Researcher: The target is a phosphotyrosine protein phosphatase I domain-containing protein from Streptomycetaceae.

Target sequence: MRLLVVCVGNHIRSPIAAAALAAQGGDDVVVRSAGLRYRHVGKGPHSNAVRAAAEHGYDIEDHIAVKVNFRLLEWADTILAMDHTVLDELPATADEQTTPKLHLYLDGEDVHDPWEDAYTAFQDCVAVIERGAARHLP

Starting minibinder: SEEEREEKLEEILKEISEKYGLDFEFLKDLFKNQYFEMFPDPEDLIENISDRDIAEFYSDIEEYLEEQ

Predicted complex (target, then binder):
Amino acid sequence: MRLLVVCVGNHIRSPIAAAALAAQGGDDVVVRSAGLRYRHVGKGPHSNAVRAAAEHGYDIEDHIAVKVNFRLLEWADTILAMDHTVLDELPATADEQTTPKLHLYLDGEDVHDPWEDAYTAFQDCVAVIERGAARHLP
Amino acid sequence: SEEEREEKLEEILKEISEKYGLDFEFLKDLFKNQYFEMFPDPEDLIENISDRDIAEFYSDIEEYLEEQ
């Protein structure tokens, strides 16, 4: 099952979620992540995201941020939006086949973006993402 | 052919480079990084890249520059 996780920047939340889904889903899933914006494309993850993910056993250090494109949207069986910004904006730039695959990662809530917050917010982000992963697995 | 597709890609990147004053090697790296997870082998990348991929990349660069 092909899962695509999308946040705004693809440098904190979606790389962590991809690692958590891959770890919990094992051979049953192939997980990729992407961003809604081009801002961080070509760059690695935020250093606090790398550190917080590593505390949970996830290695995202080699991740390179990419912007979501039509190939990723077509590749995915399920597209998981980390927040309502992605949920609301992604359909406007995508083919009609995207909307049926698009779901919010948390049930009715956003995964909070810890980018401008203290390190503990990054730790909370990893924990929230980890707890939310199982419902998307086959 | 792969050779024709590679030449076409380089022409488009050169056009973007000239139009926006961006370094050509920088654009090549951005394009390569965008498709790395799908096509980690450069030969596969060149073989599979389409006009739609290039047009989408062109549009993304324009959006990025407008945000600067």

Modeller: All structures and binding effects here are computed predictions, not measurements.

Researcher: What do R52E and D53F together do to binding?

Modeller: They weaken predicted binding. The binder's Arg52 and Asp53 rest against target Phe70 and form salt bridges with target Asp95 and Arg71, respectively. The mutant has no reliable pose, but reversing one charge and removing the other probably costs both bridges.

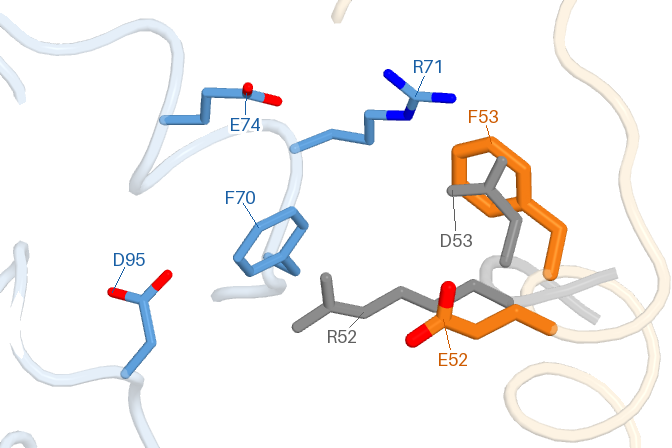
R52E and D53F, with old side chains in gray, new ones in orange, and target Phe70, Arg71, Glu74 and Asp95 in blue. Throughout, dashed lines are the polar contacts of just the one model drawn; the text goes by what most predictions agree on, which may be fewer bonds.

Researcher: Evaluate the effect of E56R on affinity.

Modeller: Predicted affinity decreases. Binder Glu56 lies against target Asn69 and Phe70 and hydrogen-bonds to the latter's backbone. The mutant cannot be placed with confidence; the longer, positive arginine may be unable to make that bond.

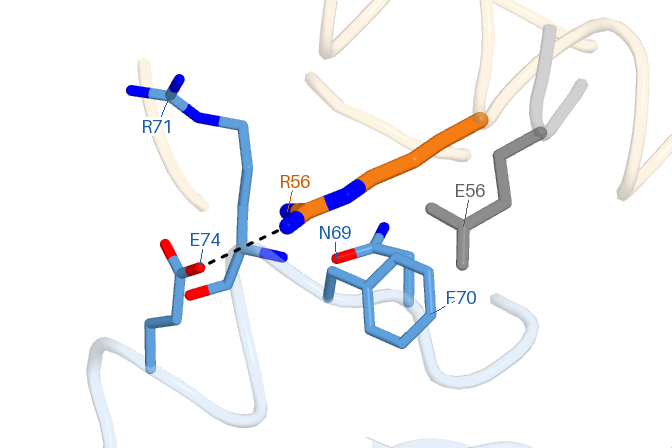
E56R beside target Asn69, Phe70, Arg71 and Glu74.

Researcher: Would you expect E56T with D60E to help the binder engage?

Modeller: No, the pair is predicted to hinder engagement. Binder Asp60 contacts target Tyr38 and forms a salt bridge with target Lys67. The new contacts are uncertain. Threonine may fall short of the backbone that binder Glu56 reaches, while glutamate at 60 could misplace the charge.

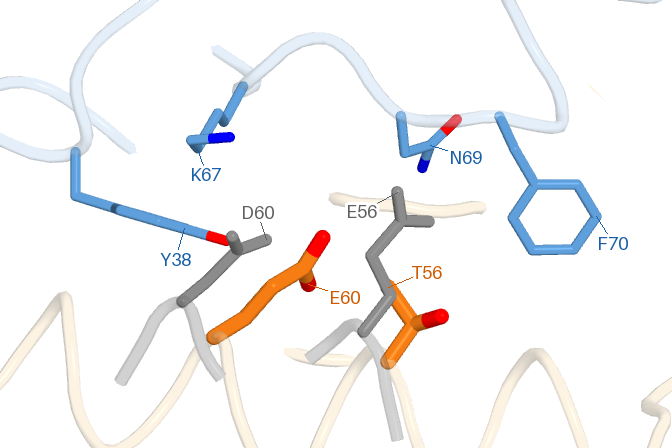
E56T and D60E with target Tyr38, Lys67, Asn69 and Phe70.

Researcher: Tighter or looser binding after N33Q?

Modeller: Neither, really, in the prediction. Binder Asn33, on helix 2, touches target Gly42 and Ile64. Glutamine keeps only the Gly42 contact, while binder Gln34 picks up target Val66. The exchange appears to be an even one, and it is not kept.

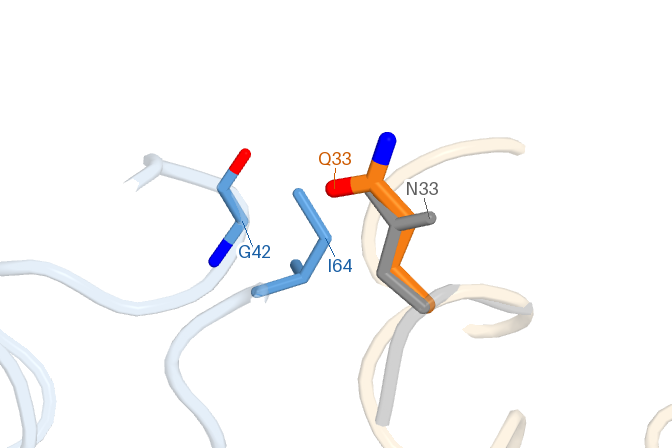
N33Q near target Gly42 and Ile64.

Researcher: Is binding lost with K19E and E37M?

Modeller: No, it is predicted to be preserved. Binder position 19 has no lasting target contact either way. At 37, the hydrogen bond to target Arg32 comes from the binder's backbone and survives the substitution. Methionine adds contact with target Arg32 and Val66, without evident benefit to the pair.

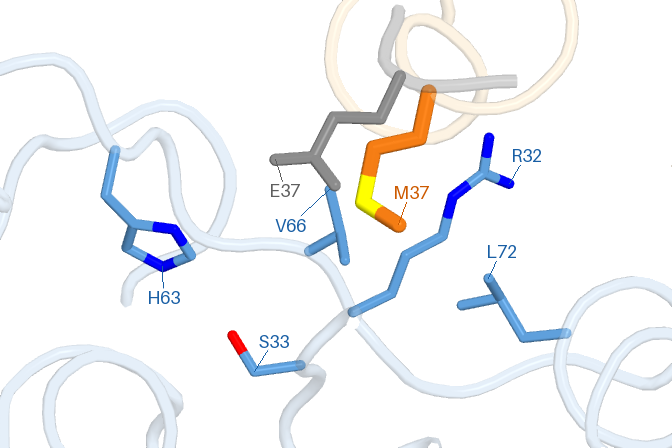
E37M among target Arg32, Ser33, Val66 and Leu72.

Researcher: Does D60E alone give better affinity than the best design so far?

Modeller: No, poorer predicted affinity, and no dependable pose. The charge is unchanged, so one extra methylene is enough to hurt. I infer that binder Asp60 is just the length needed to fit against target Tyr38 while pairing with target Lys67.

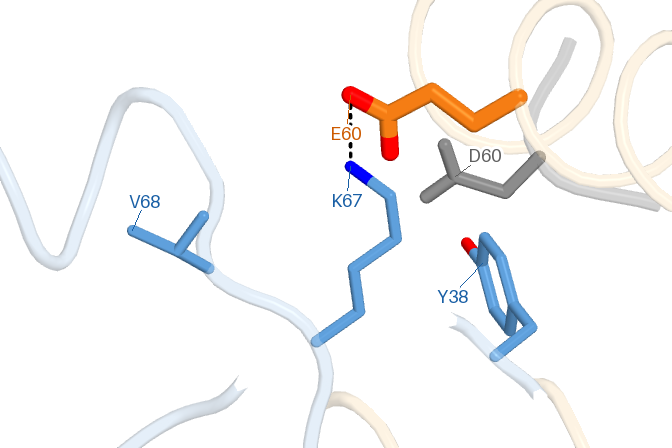
D60E beside target Tyr38, Lys67 and Val68.

Researcher: What do E56A and D60K do to binding?

Modeller: They weaken it in the model, leaving the pose uncertain. Alanine's side chain cannot hydrogen-bond to the backbone of target Phe70, and lysine would put a positive charge next to target Lys67. Either could contribute.

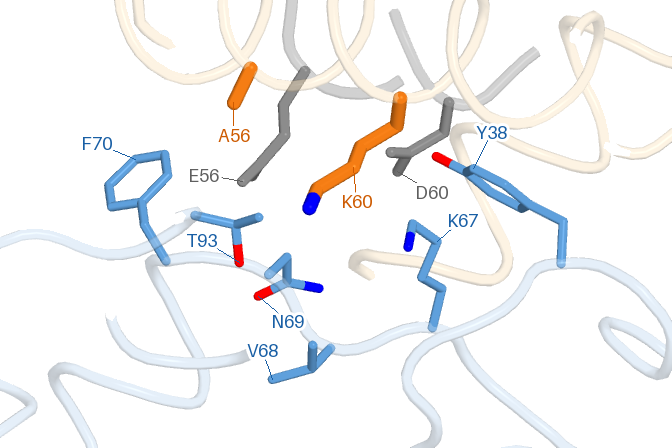
E56A and D60K with target Tyr38, Lys67, Asn69 and Phe70.

Researcher: Evaluate the effect of M38I with E56Q on affinity.

Modeller: There is no discernible effect on computed affinity. Binder Ile38 contacts target Arg71 and Leu72, as methionine does. Binder Gln56 loses packing against target Phe70 but keeps the hydrogen bond to its backbone, suggesting that reach and hydrogen bonding matter more here than charge. Binder Arg52 switches its salt bridge from target Asp95 to Glu74. The starting sequence remains the best design so far.

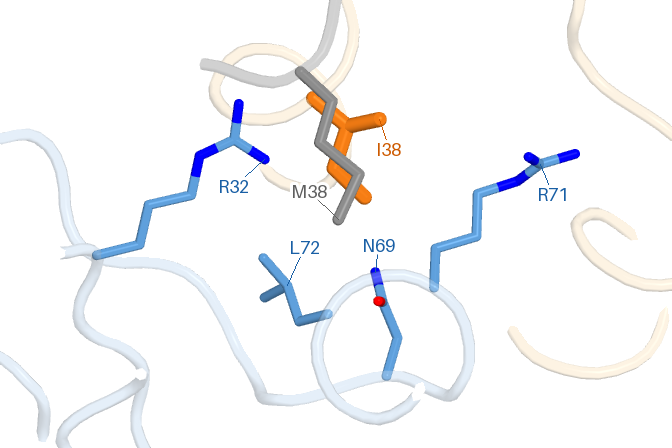
M38I among target Arg32, Asn69, Arg71 and Leu72.

Researcher: Would you expect E37Q with M38I to help engagement?

Modeller: Yes, the pair is predicted to help, and both are carried forward. Binder Gln37 keeps its backbone hydrogen bond to target Arg32 and now also leans against that residue. Binder Ile38 retains target Arg71 and Leu72, while binder Gln34 loses packing with target Lys67. These small changes don't clearly explain the gain, and neither substitution appears alone.

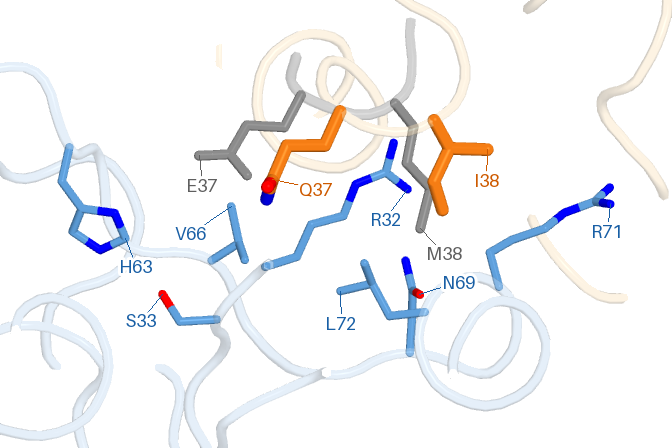
E37Q and M38I with target Arg32, Ser33, Arg71 and Leu72.

Researcher: Tighter or looser after R52Y and E63Y?

Modeller: Much looser, by prediction, with no trustworthy pose. Binder Glu63 has no consistent target contact, whereas binder Arg52 pairs with target Asp95. Tyrosine cannot form that salt bridge, which makes R52Y the likelier cause, though the two effects aren't separated.

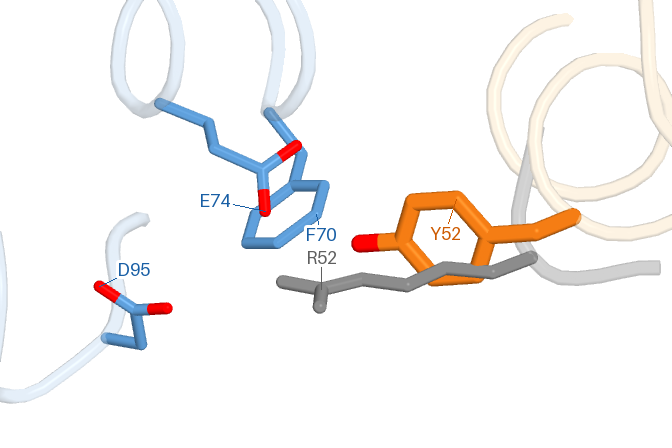
R52Y near target Phe70, Glu74 and Asp95.

Researcher: Is binding lost with N33F and E56T?

Modeller: Yes, modelled binding declines. Binder Phe33 reaches target Gly42 as well as Ile64, and contacts appear elsewhere with target Tyr38, Val66 and Lys67. But binder Thr56 only grazes target Phe70, without the hydrogen bond. Binder Phe39 also loses target Arg71, and binder Arg52 its bridge to target Asp95. The added packing apparently cannot repay these losses.

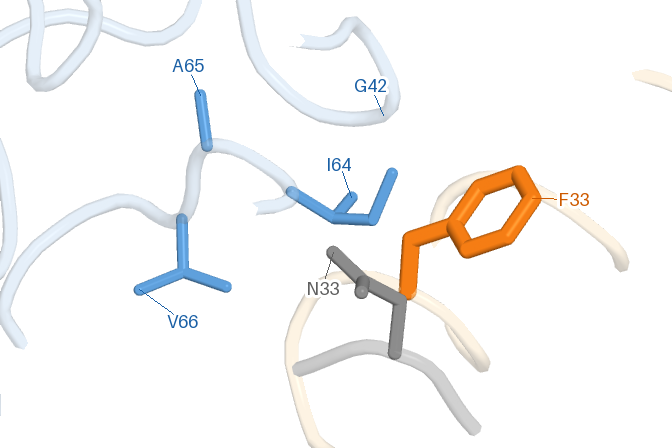
N33F beside target Gly42, Ile64, Ala65 and Val66.

Researcher: Do I49Q and Y64I give better affinity than the best design so far?

Modeller: No, far poorer predicted affinity. Binder Ile49, in a loop, only brushes target Arg71, while binder Tyr64 sits against target Tyr38. Losing that contact between aromatic rings is a plausible cause, but the mutant's pose is unresolved and the loop substitution could matter too.

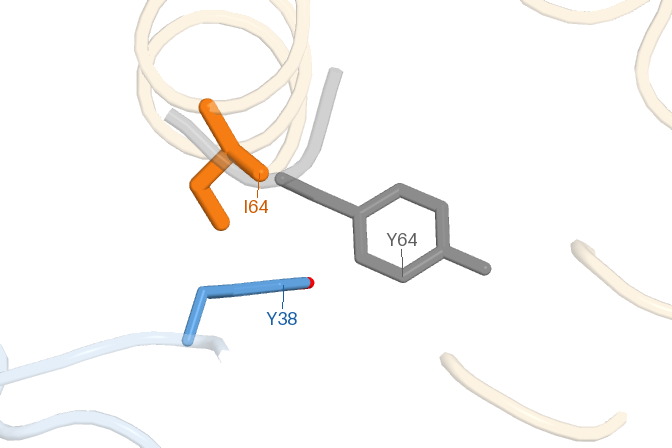
Y64I laid onto the earlier design's pose, beside target Tyr38.

Researcher: What do L30Q and N33I do to binding?

Modeller: They greatly strengthen predicted binding, and both are kept. Binder Leu30 offers only nonpolar contact to target Tyr38 and Val41; glutamine stays against Tyr38 and adds a hydrogen bond to it. Binder residue 33 shifts from target Ile64 to Gly42, and binder Gln34 gains contact with target Tyr38, Val41 and Lys67. An amide is a good partner for tyrosine, and helix 2 may now sit more snugly, but the credit belongs to the pair.

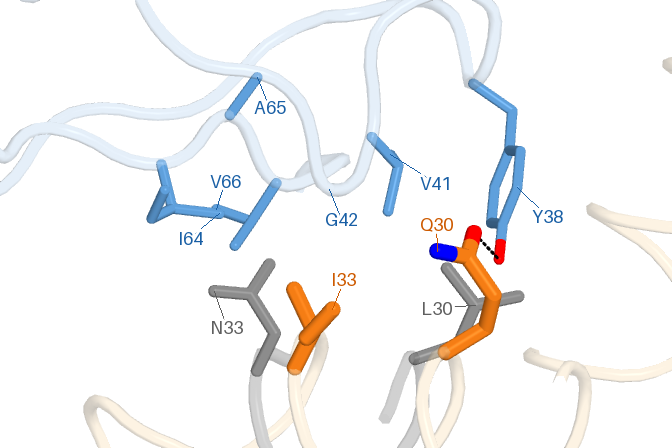
L30Q and N33I with target Tyr38, Val41, Gly42 and Ile64.

Researcher: Evaluate the effect of Q30M with I61F on affinity.

Modeller: Computed affinity decreases sharply. Binder Met30 touches target Val41 but gives up target Tyr38, hydrogen bond included. Binder Phe61 meets that tyrosine as isoleucine does. Binder Gln34 loses target Val41 and its backbone hydrogen bond to target Asn69, and binder Tyr35 loses target Arg71. This fits a role for the amide at 30, although the extra bulk at 61 may also disturb the fit.

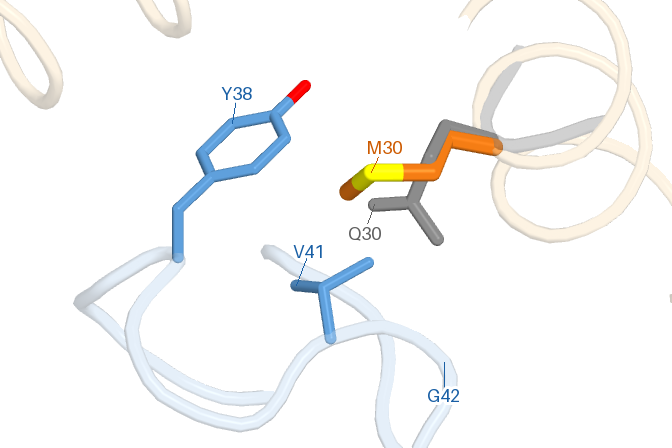
Q30M near target Tyr38, Val41 and Gly42.

Researcher: Would you expect Y35H to help engagement?

Modeller: Yes, it is expected to help, and it joins the best design so far. Binder Tyr35 rests on target Arg71, whereas the smaller histidine only skims target Asn69 and Arg71. Binder Gln37 gains contact with target Leu72. A smaller ring might let its neighbours settle, but the contacts alone don't establish why.

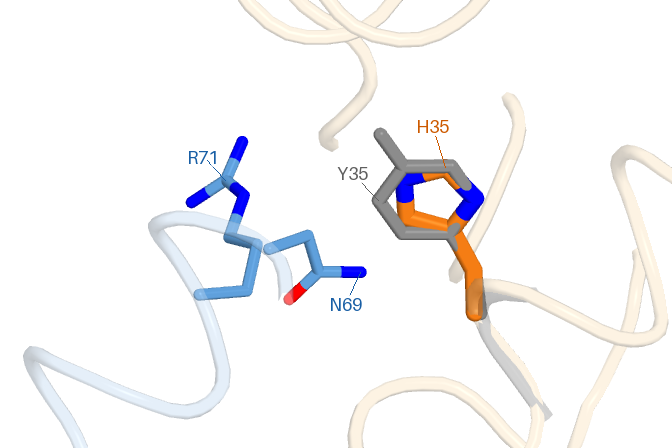
Y35H beside target Asn69 and Arg71.

Researcher: Tighter or looser after R52F and I61N?

Modeller: Far looser in the prediction, and the mutant has no convincing placement. Phenylalanine cannot replace binder Arg52's salt bridge to target Asp95, and asparagine puts a polar group where binder Ile61 meets target Tyr38. Both are plausible costs.

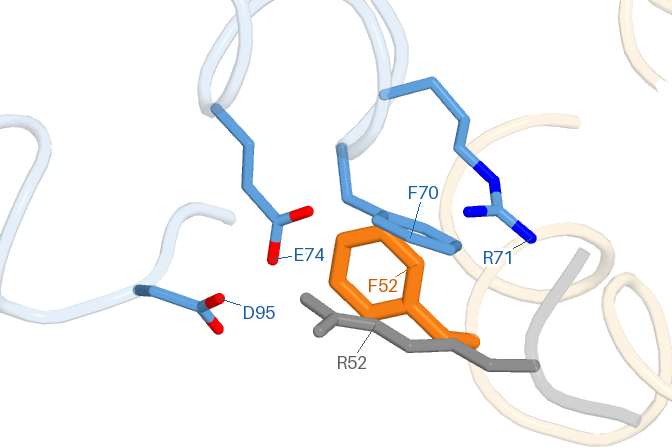
R52F laid onto the earlier design's pose, with target Phe70, Arg71, Glu74 and Asp95.

Researcher: Is binding lost with Q37W and Y64W?

Modeller: No, predicted binding is preserved, though the pair is not adopted. Binder Trp37 keeps glutamine's contacts with target Arg32, Ser33 and Leu72. Binder Trp64 retains target Tyr38 but loses Arg39, and binder Ile38 loses target Leu72. Position 37 may be tolerant because it bonds through its backbone, and 64 remains aromatic.

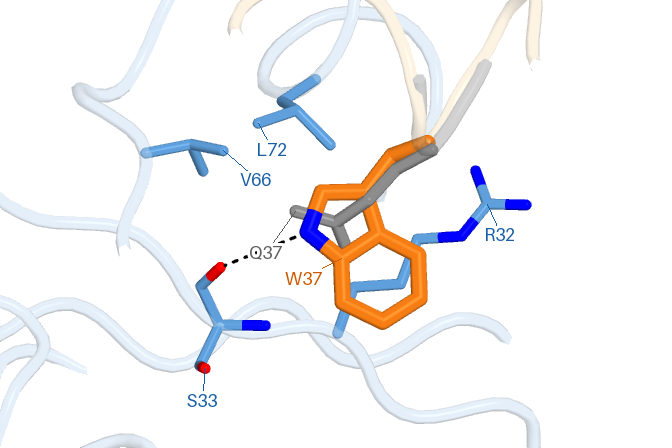
Q37W among target Arg32, Ser33, Val66 and Leu72.

Researcher: Which design is best overall?

Modeller: The one carrying L30Q, N33I, Y35H, E37Q and M38I. It is predicted to bind far better than the start, with a confidently modelled interface.

Final sequence: SEEEREEKLEEILKEISEKYGLDFEFLKDQFKIQHFQIFPDPEDLIENISDRDIAEFYSDIEEYLEEQ

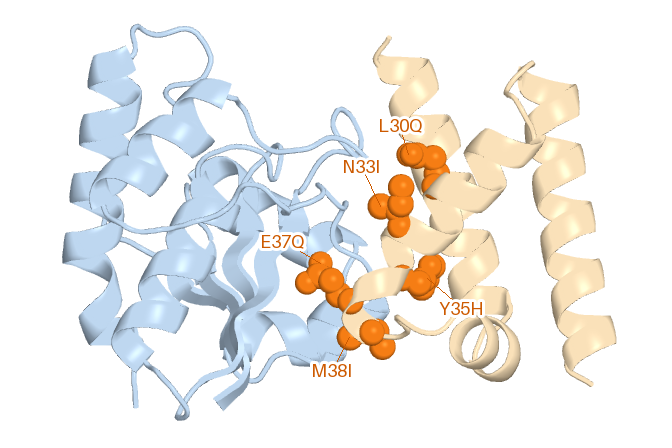
The final complex, with the target in pale blue, the binder in pale orange and side chains that differ from the start as orange spheres.

Researcher: What does this target want from a binder?

Modeller: The predictions favor surrounding target Tyr38 with a hydrogen-bonding glutamine at binder position 30, nonpolar Phe57 and Ile61, and an aromatic residue at 64. On helix 2, they favor Gln34 reaching target Tyr38, Val41, Val66 and Lys67, isoleucine at 33 against target Gly42, histidine over tyrosine at 35, and isoleucine at 38 against target Arg71, Leu72 and Trp75. Binder position 37 accepts varied side chains while its backbone holds target Arg32.

On helix 4, they favor matched charges: binder Arg52, Asp53 and Asp60 opposite target Asp95, Arg71 and Lys67, with glutamate or glutamine at 56 to reach the backbone of target Phe70. They argue directly against arginine at 56 and even the small lengthening to glutamate at 60. From paired substitutions only, they also discourage removing those salt bridges, shortening residue 56, and replacing Gln30, Ile61 or the ring at 64.